Engineer: The target is an EF-hand domain-containing protein from Onchocercidae, possibly just one domain of it. Our binder is a 63-residue minibinder with two helices.

Target: MQMNMYNKILPEQHFTAGELRALYRTFKDMLPICRNSFRDLYANIFPHGDAEQFADLIFDGIVRERAEFVTFTDFIKTYSILLKGTMEEKLNWMYKIYDPESTGKIGWERIFRIITATDDLIGIRAIPIISPAQRVEQARQIVQKFDHENKGWISREDFMAMCSQDECILQSISALCTAIW

Starting binder: MSRREIYRKEREELEKKLEKLIEEIKEAEKSGGDGEKKSEKRFELFFVLLKLPVVEVVEVVSD

What is the site like?

Analyst: It is a largely hydrophobic surface of helices and loops. All structures and outcomes here are computed predictions, not laboratory measurements.

Engineer: How would you describe the impact of E13D, R42F and F47D on binding?

Analyst: Strongly negative, most likely, and the model cannot place the binder reliably. On helix 2, Arg42 loses its charge beside target Phe27, and Phe47 brings one to target Phe38, Leu41, Tyr42 and Ile45. Burying aspartate there is probably costly, but no mutation is isolated. We keep the start.

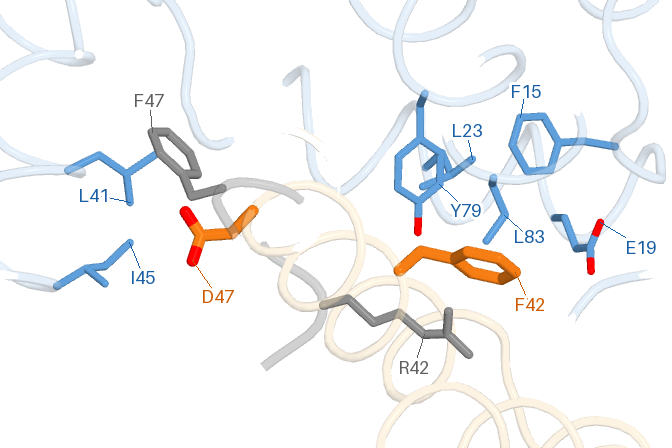
R42F and F47D near target Leu41, Ile45 and Tyr79, with old side chains gray, new ones orange and target residues blue. The close-ups each come from a single predicted structure, whose polar contacts are dashed; only those that persist from model to model count as bonds in the text.

Engineer: How would K17R change the interaction with the target?

Analyst: It is predicted to strengthen it. Lys17, on helix 1, rests against target Phe46, whereas arginine hydrogen-bonds to the backbone of target Ile45. Its broader hydrogen-bonding group may reach that backbone more easily. This becomes the best design so far.

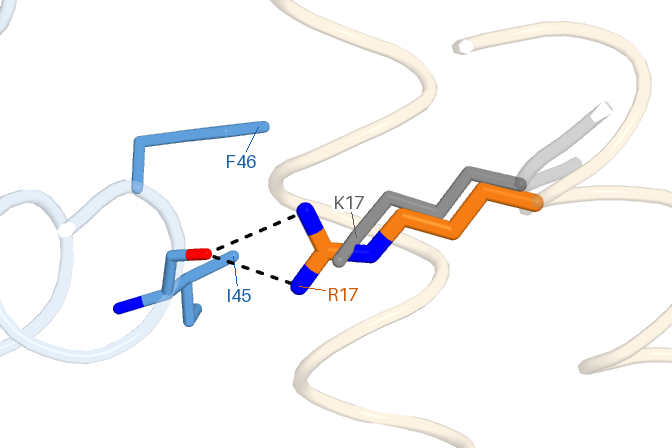
K17R with target Ile45 and Phe46.

Engineer: Do F43G, E56L and V57Y do anything to binding at all?

Analyst: Not really, they're predicted to be neutral, so we leave them. Glycine gives up Phe43's contacts with target Phe27, Met30, Ile33 and Leu41. Further along helix 2, Leu56 trades a hydrogen bond to target Ser172 for wider packing, and Tyr57 reaches target Ile111, Phe159 and Met162. Gains may offset losses.

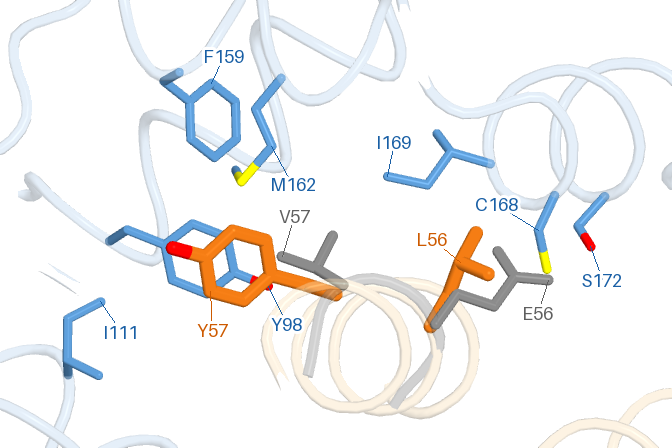
V57Y and E56L near target Tyr98, Phe159 and Ile169.

Engineer: What is the impact of Y7A, E29D and E56D?

Analyst: Very negative, most likely, with no dependable placement, so they're dropped. Alanine cannot make Tyr7's hydrogen bond from helix 1 to target Asp119, and the shorter Asp56 may miss target Ser172. Glu29 has no stable contact to lose. The blame can't be divided.

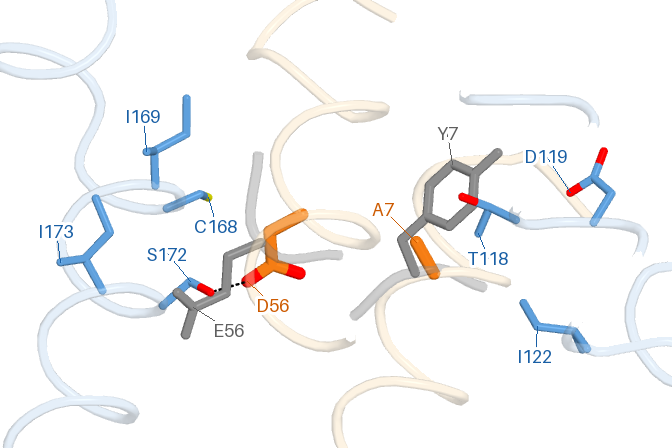
E56D and Y7A near target Asp119, Ile122 and Ser172.

Engineer: How would R3N and E40V change the interaction?

Analyst: They're expected to weaken it greatly, leaving the binding arrangement uncertain. Arg3, early in helix 1, forms a salt bridge with target Asp119 that neutral asparagine cannot. That is a plausible cause, though E40V, at a helix 2 position without lasting contact, may contribute. Neither stays.

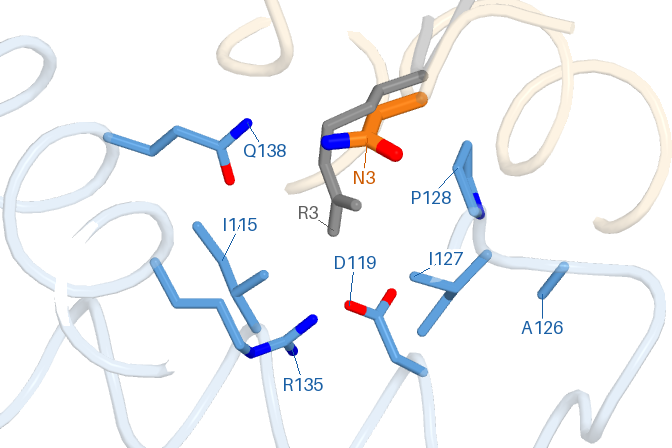
R3N near target Asp119 and Arg135, with the variant laid onto the earlier design's pose.

Engineer: Do E44D and F46I do anything to binding?

Analyst: Yes, they're predicted to weaken it sharply, and we discard them. Both sit in the middle of helix 2. Asp44 lies closer against target Ile45, while Ile46 keeps target Phe75 and Tyr79 but loses Thr78. Binder Phe47's backbone hydrogen bond to target Tyr42 also disappears. Isoleucine may fill this aromatic pocket poorly.

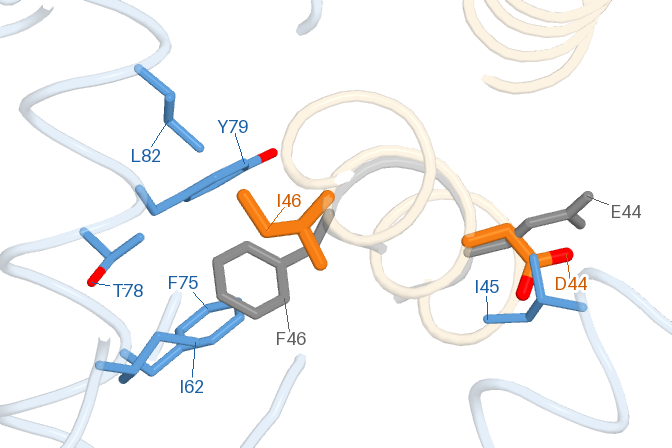
F46I and E44D near target Ile45, Phe75, Thr78 and Tyr79.

Engineer: How would you describe the impact of E44Y, L49F and L50F?

Analyst: Heavily negative, most likely, and no trustworthy complex emerges. Glu44 only grazes target Ile45, but Leu49 meets target Tyr79 and Leu83, and Leu50 nestles among target Ile58, Ile62, Leu82 and Trp93. Three new rings on helix 2 may crowd the site. We leave them out.

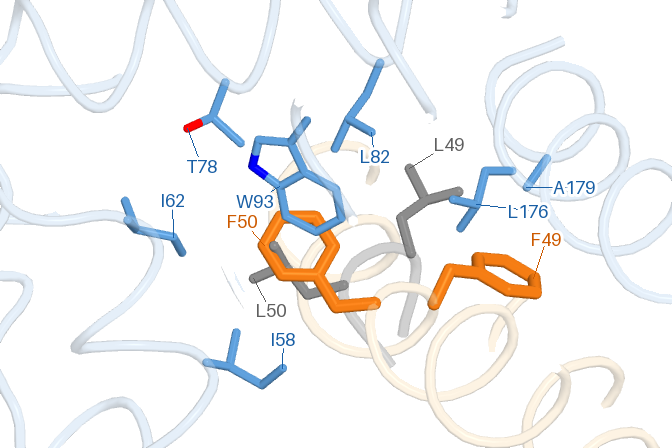
L50F and L49F near target Ile58, Leu82 and Trp93.

Engineer: How would P53L and V58L change the interaction?

Analyst: They would strengthen it, by prediction. Leu53 keeps target Met94 and Ile173 and exchanges Trp93 for Leu82. Leu58 settles against target Thr118, which valine only brushes. Replacing proline may steady helix 2, and the longer residue at 58 may fit more snugly. Both enter the best design so far.

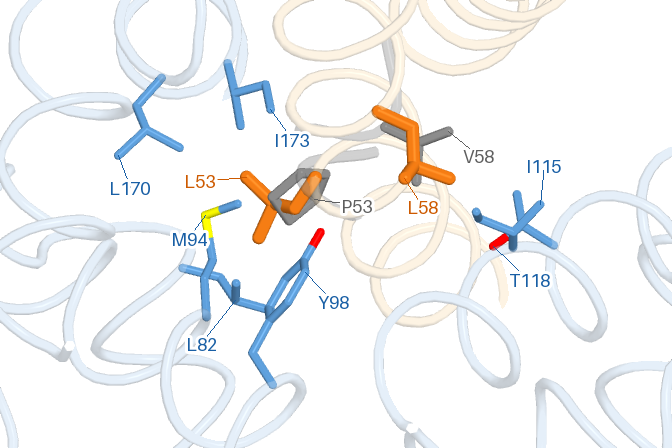
P53L and V58L near target Leu82, Met94 and Thr118.

Engineer: Do E15A and L45F do anything at all?

Analyst: Not really, the prediction is neutral, so neither is kept. On helix 1, Ala15 loses a faint contact with target Ser172. On helix 2, Phe45 meets target Ile180 just as leucine does, so the ring seems to add little.

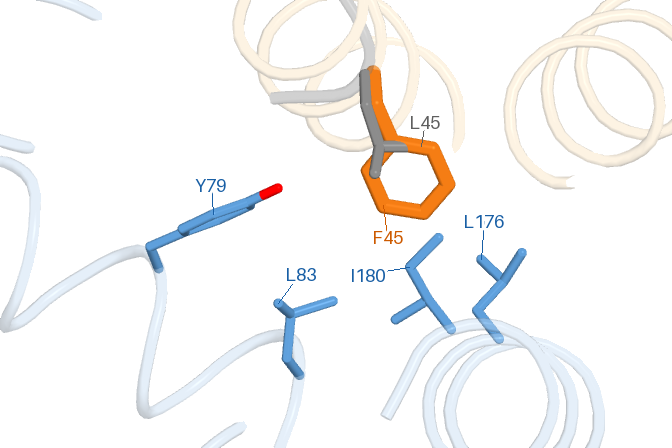
L45F near target Leu176 and Ile180.

Engineer: What is the impact of I6Y, E15N and L18I?

Analyst: Positive, most likely. Within helix 1, Ile6 just skims target Pro128, whereas tyrosine lies against target Asp119, Ile122 and Ala126. Asn15 and Ile18 hold no stable contacts, giving up target Ser172 and Leu176. The ring's added coverage is the likeliest explanation, though it isn't isolated. All three join the best design so far.

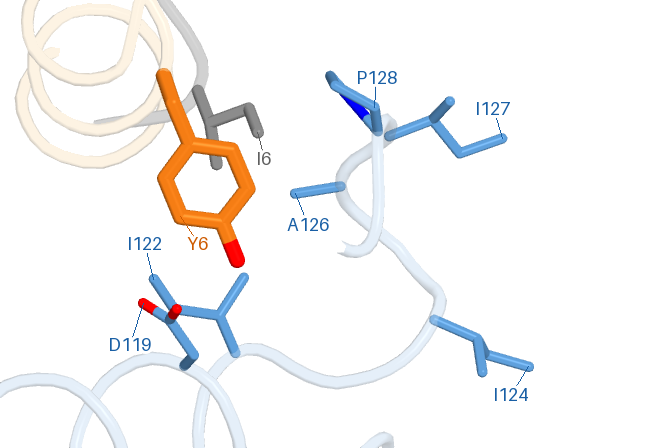
I6Y with target Asp119, Ile122 and Ala126.

Engineer: How would E19K and V57L change the interaction?

Analyst: They likely wouldn't, and we pass on them. Lys19, on helix 1, picks up target Leu176. Leu57 adds target Phe159 and Cys163 to valine's Met94 and Tyr98, while binder Val60 loses Cys163. Extra contact brings no predicted gain here.

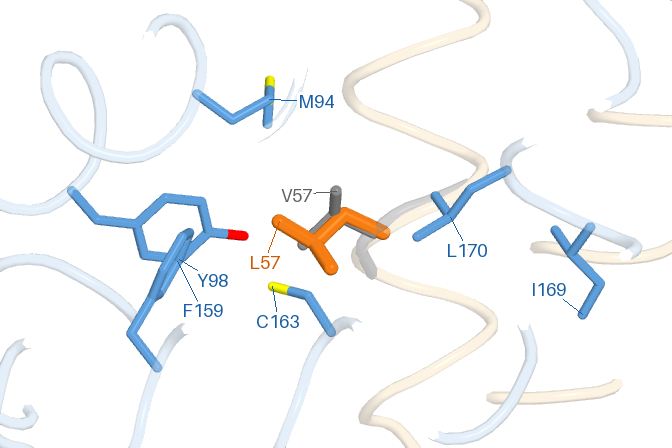
V57L near target Met94, Tyr98, Phe159 and Cys163.

Engineer: Does F47A do anything to binding?

Analyst: Yes, it's predicted to weaken it, so Phe47 stays. Alanine touches target Tyr42, Ile45 and Phe46 but loses Phe38, Leu41 and the backbone hydrogen bond to Tyr42. A methyl group presumably leaves this hydrophobic pocket underfilled.

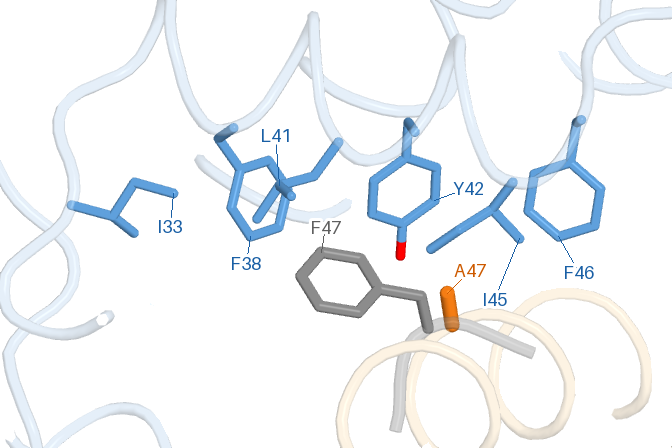
F47A with target Phe38, Leu41, Tyr42 and Ile45.

Engineer: How would you describe the impact of F47Y and D63L?

Analyst: Strongly negative, most likely, and the binder shifts position. Tyr47 keeps target Leu41 and Ile45 but loses Phe38 and Tyr42. At the binder's tail, Leu63 trades a salt bridge with target Lys145 for a backbone hydrogen bond and packing around target Phe146. Either a poorly accommodated hydroxyl or the new tail could be responsible. Both are dropped.

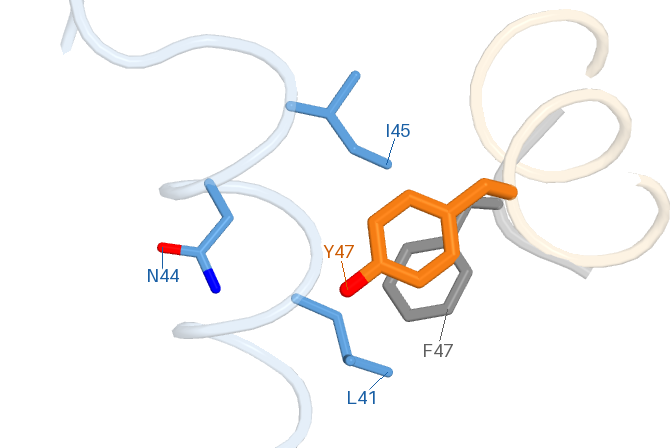
F47Y near target Leu41, Asn44 and Ile45, with the old binder laid onto the new pose.

Engineer: How would L52Y and V60A change the interaction?

Analyst: They likely wouldn't, so neither carries forward. Late in helix 2, Tyr52 reaches target Ile173 where leucine has no regular partner. Ala60 keeps target Ile169 but lets go of Cys163 and Asp166. The effects may cancel, or both may be small.

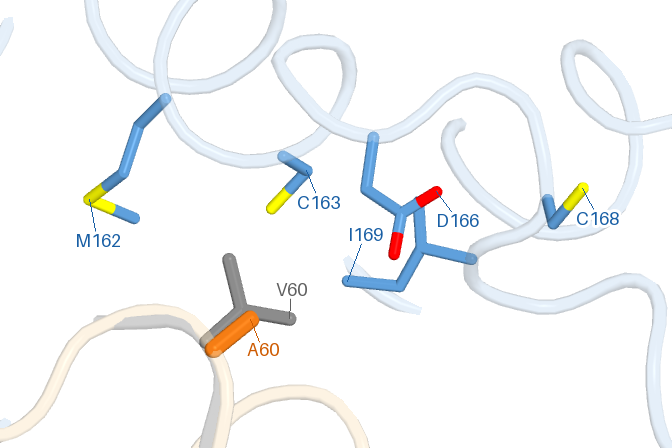
V60A near target Cys163, Asp166 and Ile169.

Engineer: Do I22A and L50T do anything at all?

Analyst: Not really, they're modelled as neutral and aren't adopted. Ala22, on helix 1, loses target Cys177. Thr50 retains target Ile58 and Trp93, loses Thr78 and Leu82, and hydrogen-bonds to target Tyr42. That bond may compensate for the smaller hydrophobic surface.

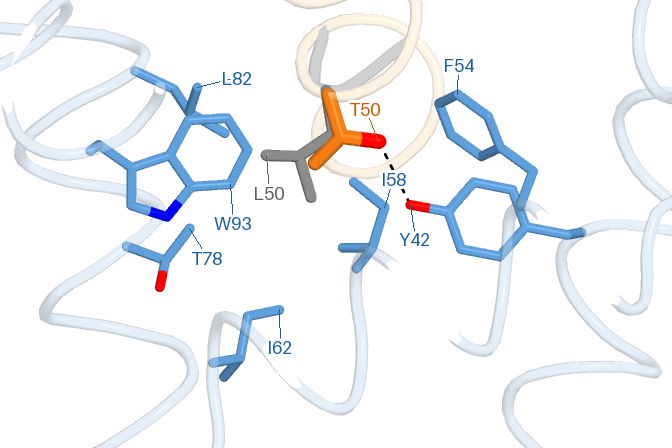
L50T near target Tyr42, Ile58 and Trp93.

Engineer: What is the impact of K51L?

Analyst: Negligible, most likely, so lysine stays. From helix 2, both side chains lie against target Phe46, Phe54 and Leu121. This suggests that lysine contributes through its carbon chain, which leucine can mimic.

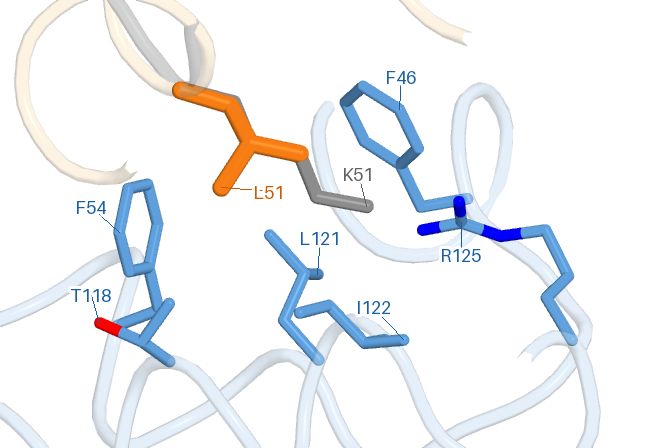
K51L with target Phe46, Phe54 and Leu121.

Engineer: How would F47M and L50F change the interaction?

Analyst: They're expected to weaken it, and we keep neither. Met47 preserves phenylalanine's partners, and Phe50 adds target Ile62, so their own contacts don't explain the decline. Binder Arg42 does lose target Trp181 and a backbone hydrogen bond to target Tyr79, perhaps because helix 2 sits differently.

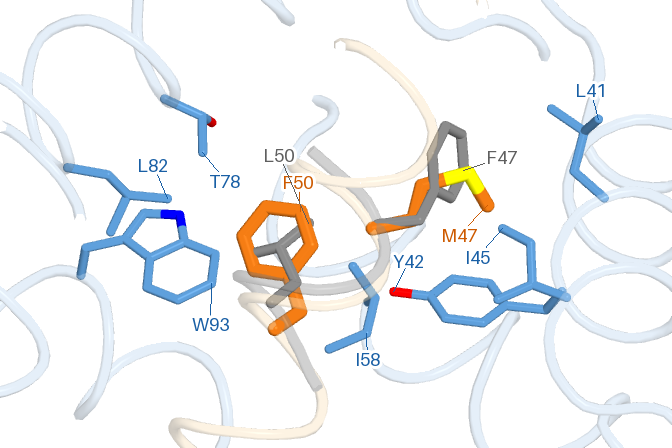
L50F and F47M near target Tyr42, Ile58 and Trp93.

Engineer: Does V61A do anything to binding?

Analyst: Not really, it's predicted to be neutral, and valine stays. At the end of helix 2, alanine still meets target Ile142 and Met162, losing Phe146. Bulk seems dispensable here.

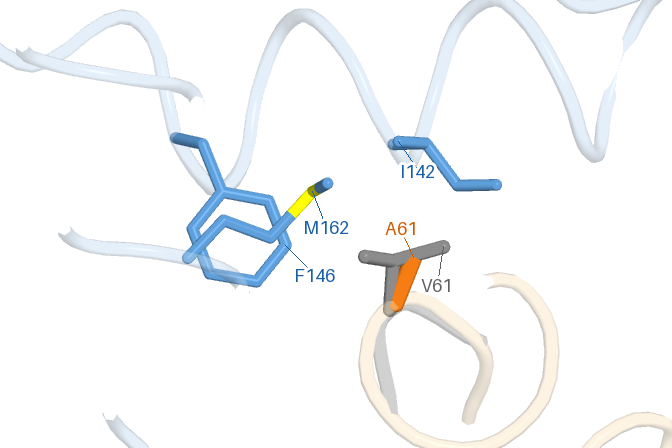
V61A with target Ile142, Phe146 and Met162.

Engineer: Which design is best overall?

Analyst: The one combining K17R, P53L, V58L, I6Y, E15N and L18I. It is predicted to bind far better than the start, with a confidently modelled interface.

Final binder: MSRREYYRKEREELNKRIEKLIEEIKEAEKSGGDGEKKSEKRFELFFVLLKLLVVEVLEVVSD

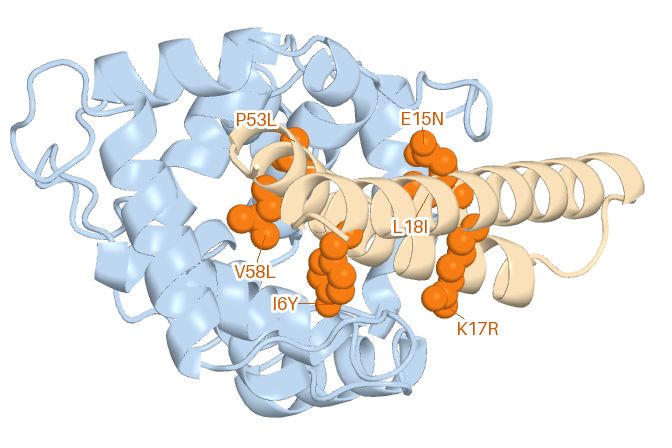
The final complex, with the target pale blue, the binder pale orange and side chains that differ from the start as orange spheres.

Engineer: So what does this target want from a binder?

Analyst: The predictions favor a hydrophobic helix 2, with Phe47 filling the pocket at target Phe38, Leu41 and Tyr42. Helix 1 does better with Arg17 reaching the backbone of target Ile45. Single mutations support both.

Evidence from combined mutations favors leucines at binder positions 53 and 58, Phe46 against target Phe75 and Tyr79, and Arg3, Tyr6 and Tyr7 around target Asp119. Binder position 51 accepts lysine or leucine, 61 tolerates alanine, and extra bulk at 45 or 57 shows no benefit.

The predictions argue against shrinking Phe47. With less certainty, they also disfavor a charge or hydroxyl there, phenylalanine at binder position 50, and removing the salt bridge or hydrogen bond to target Asp119.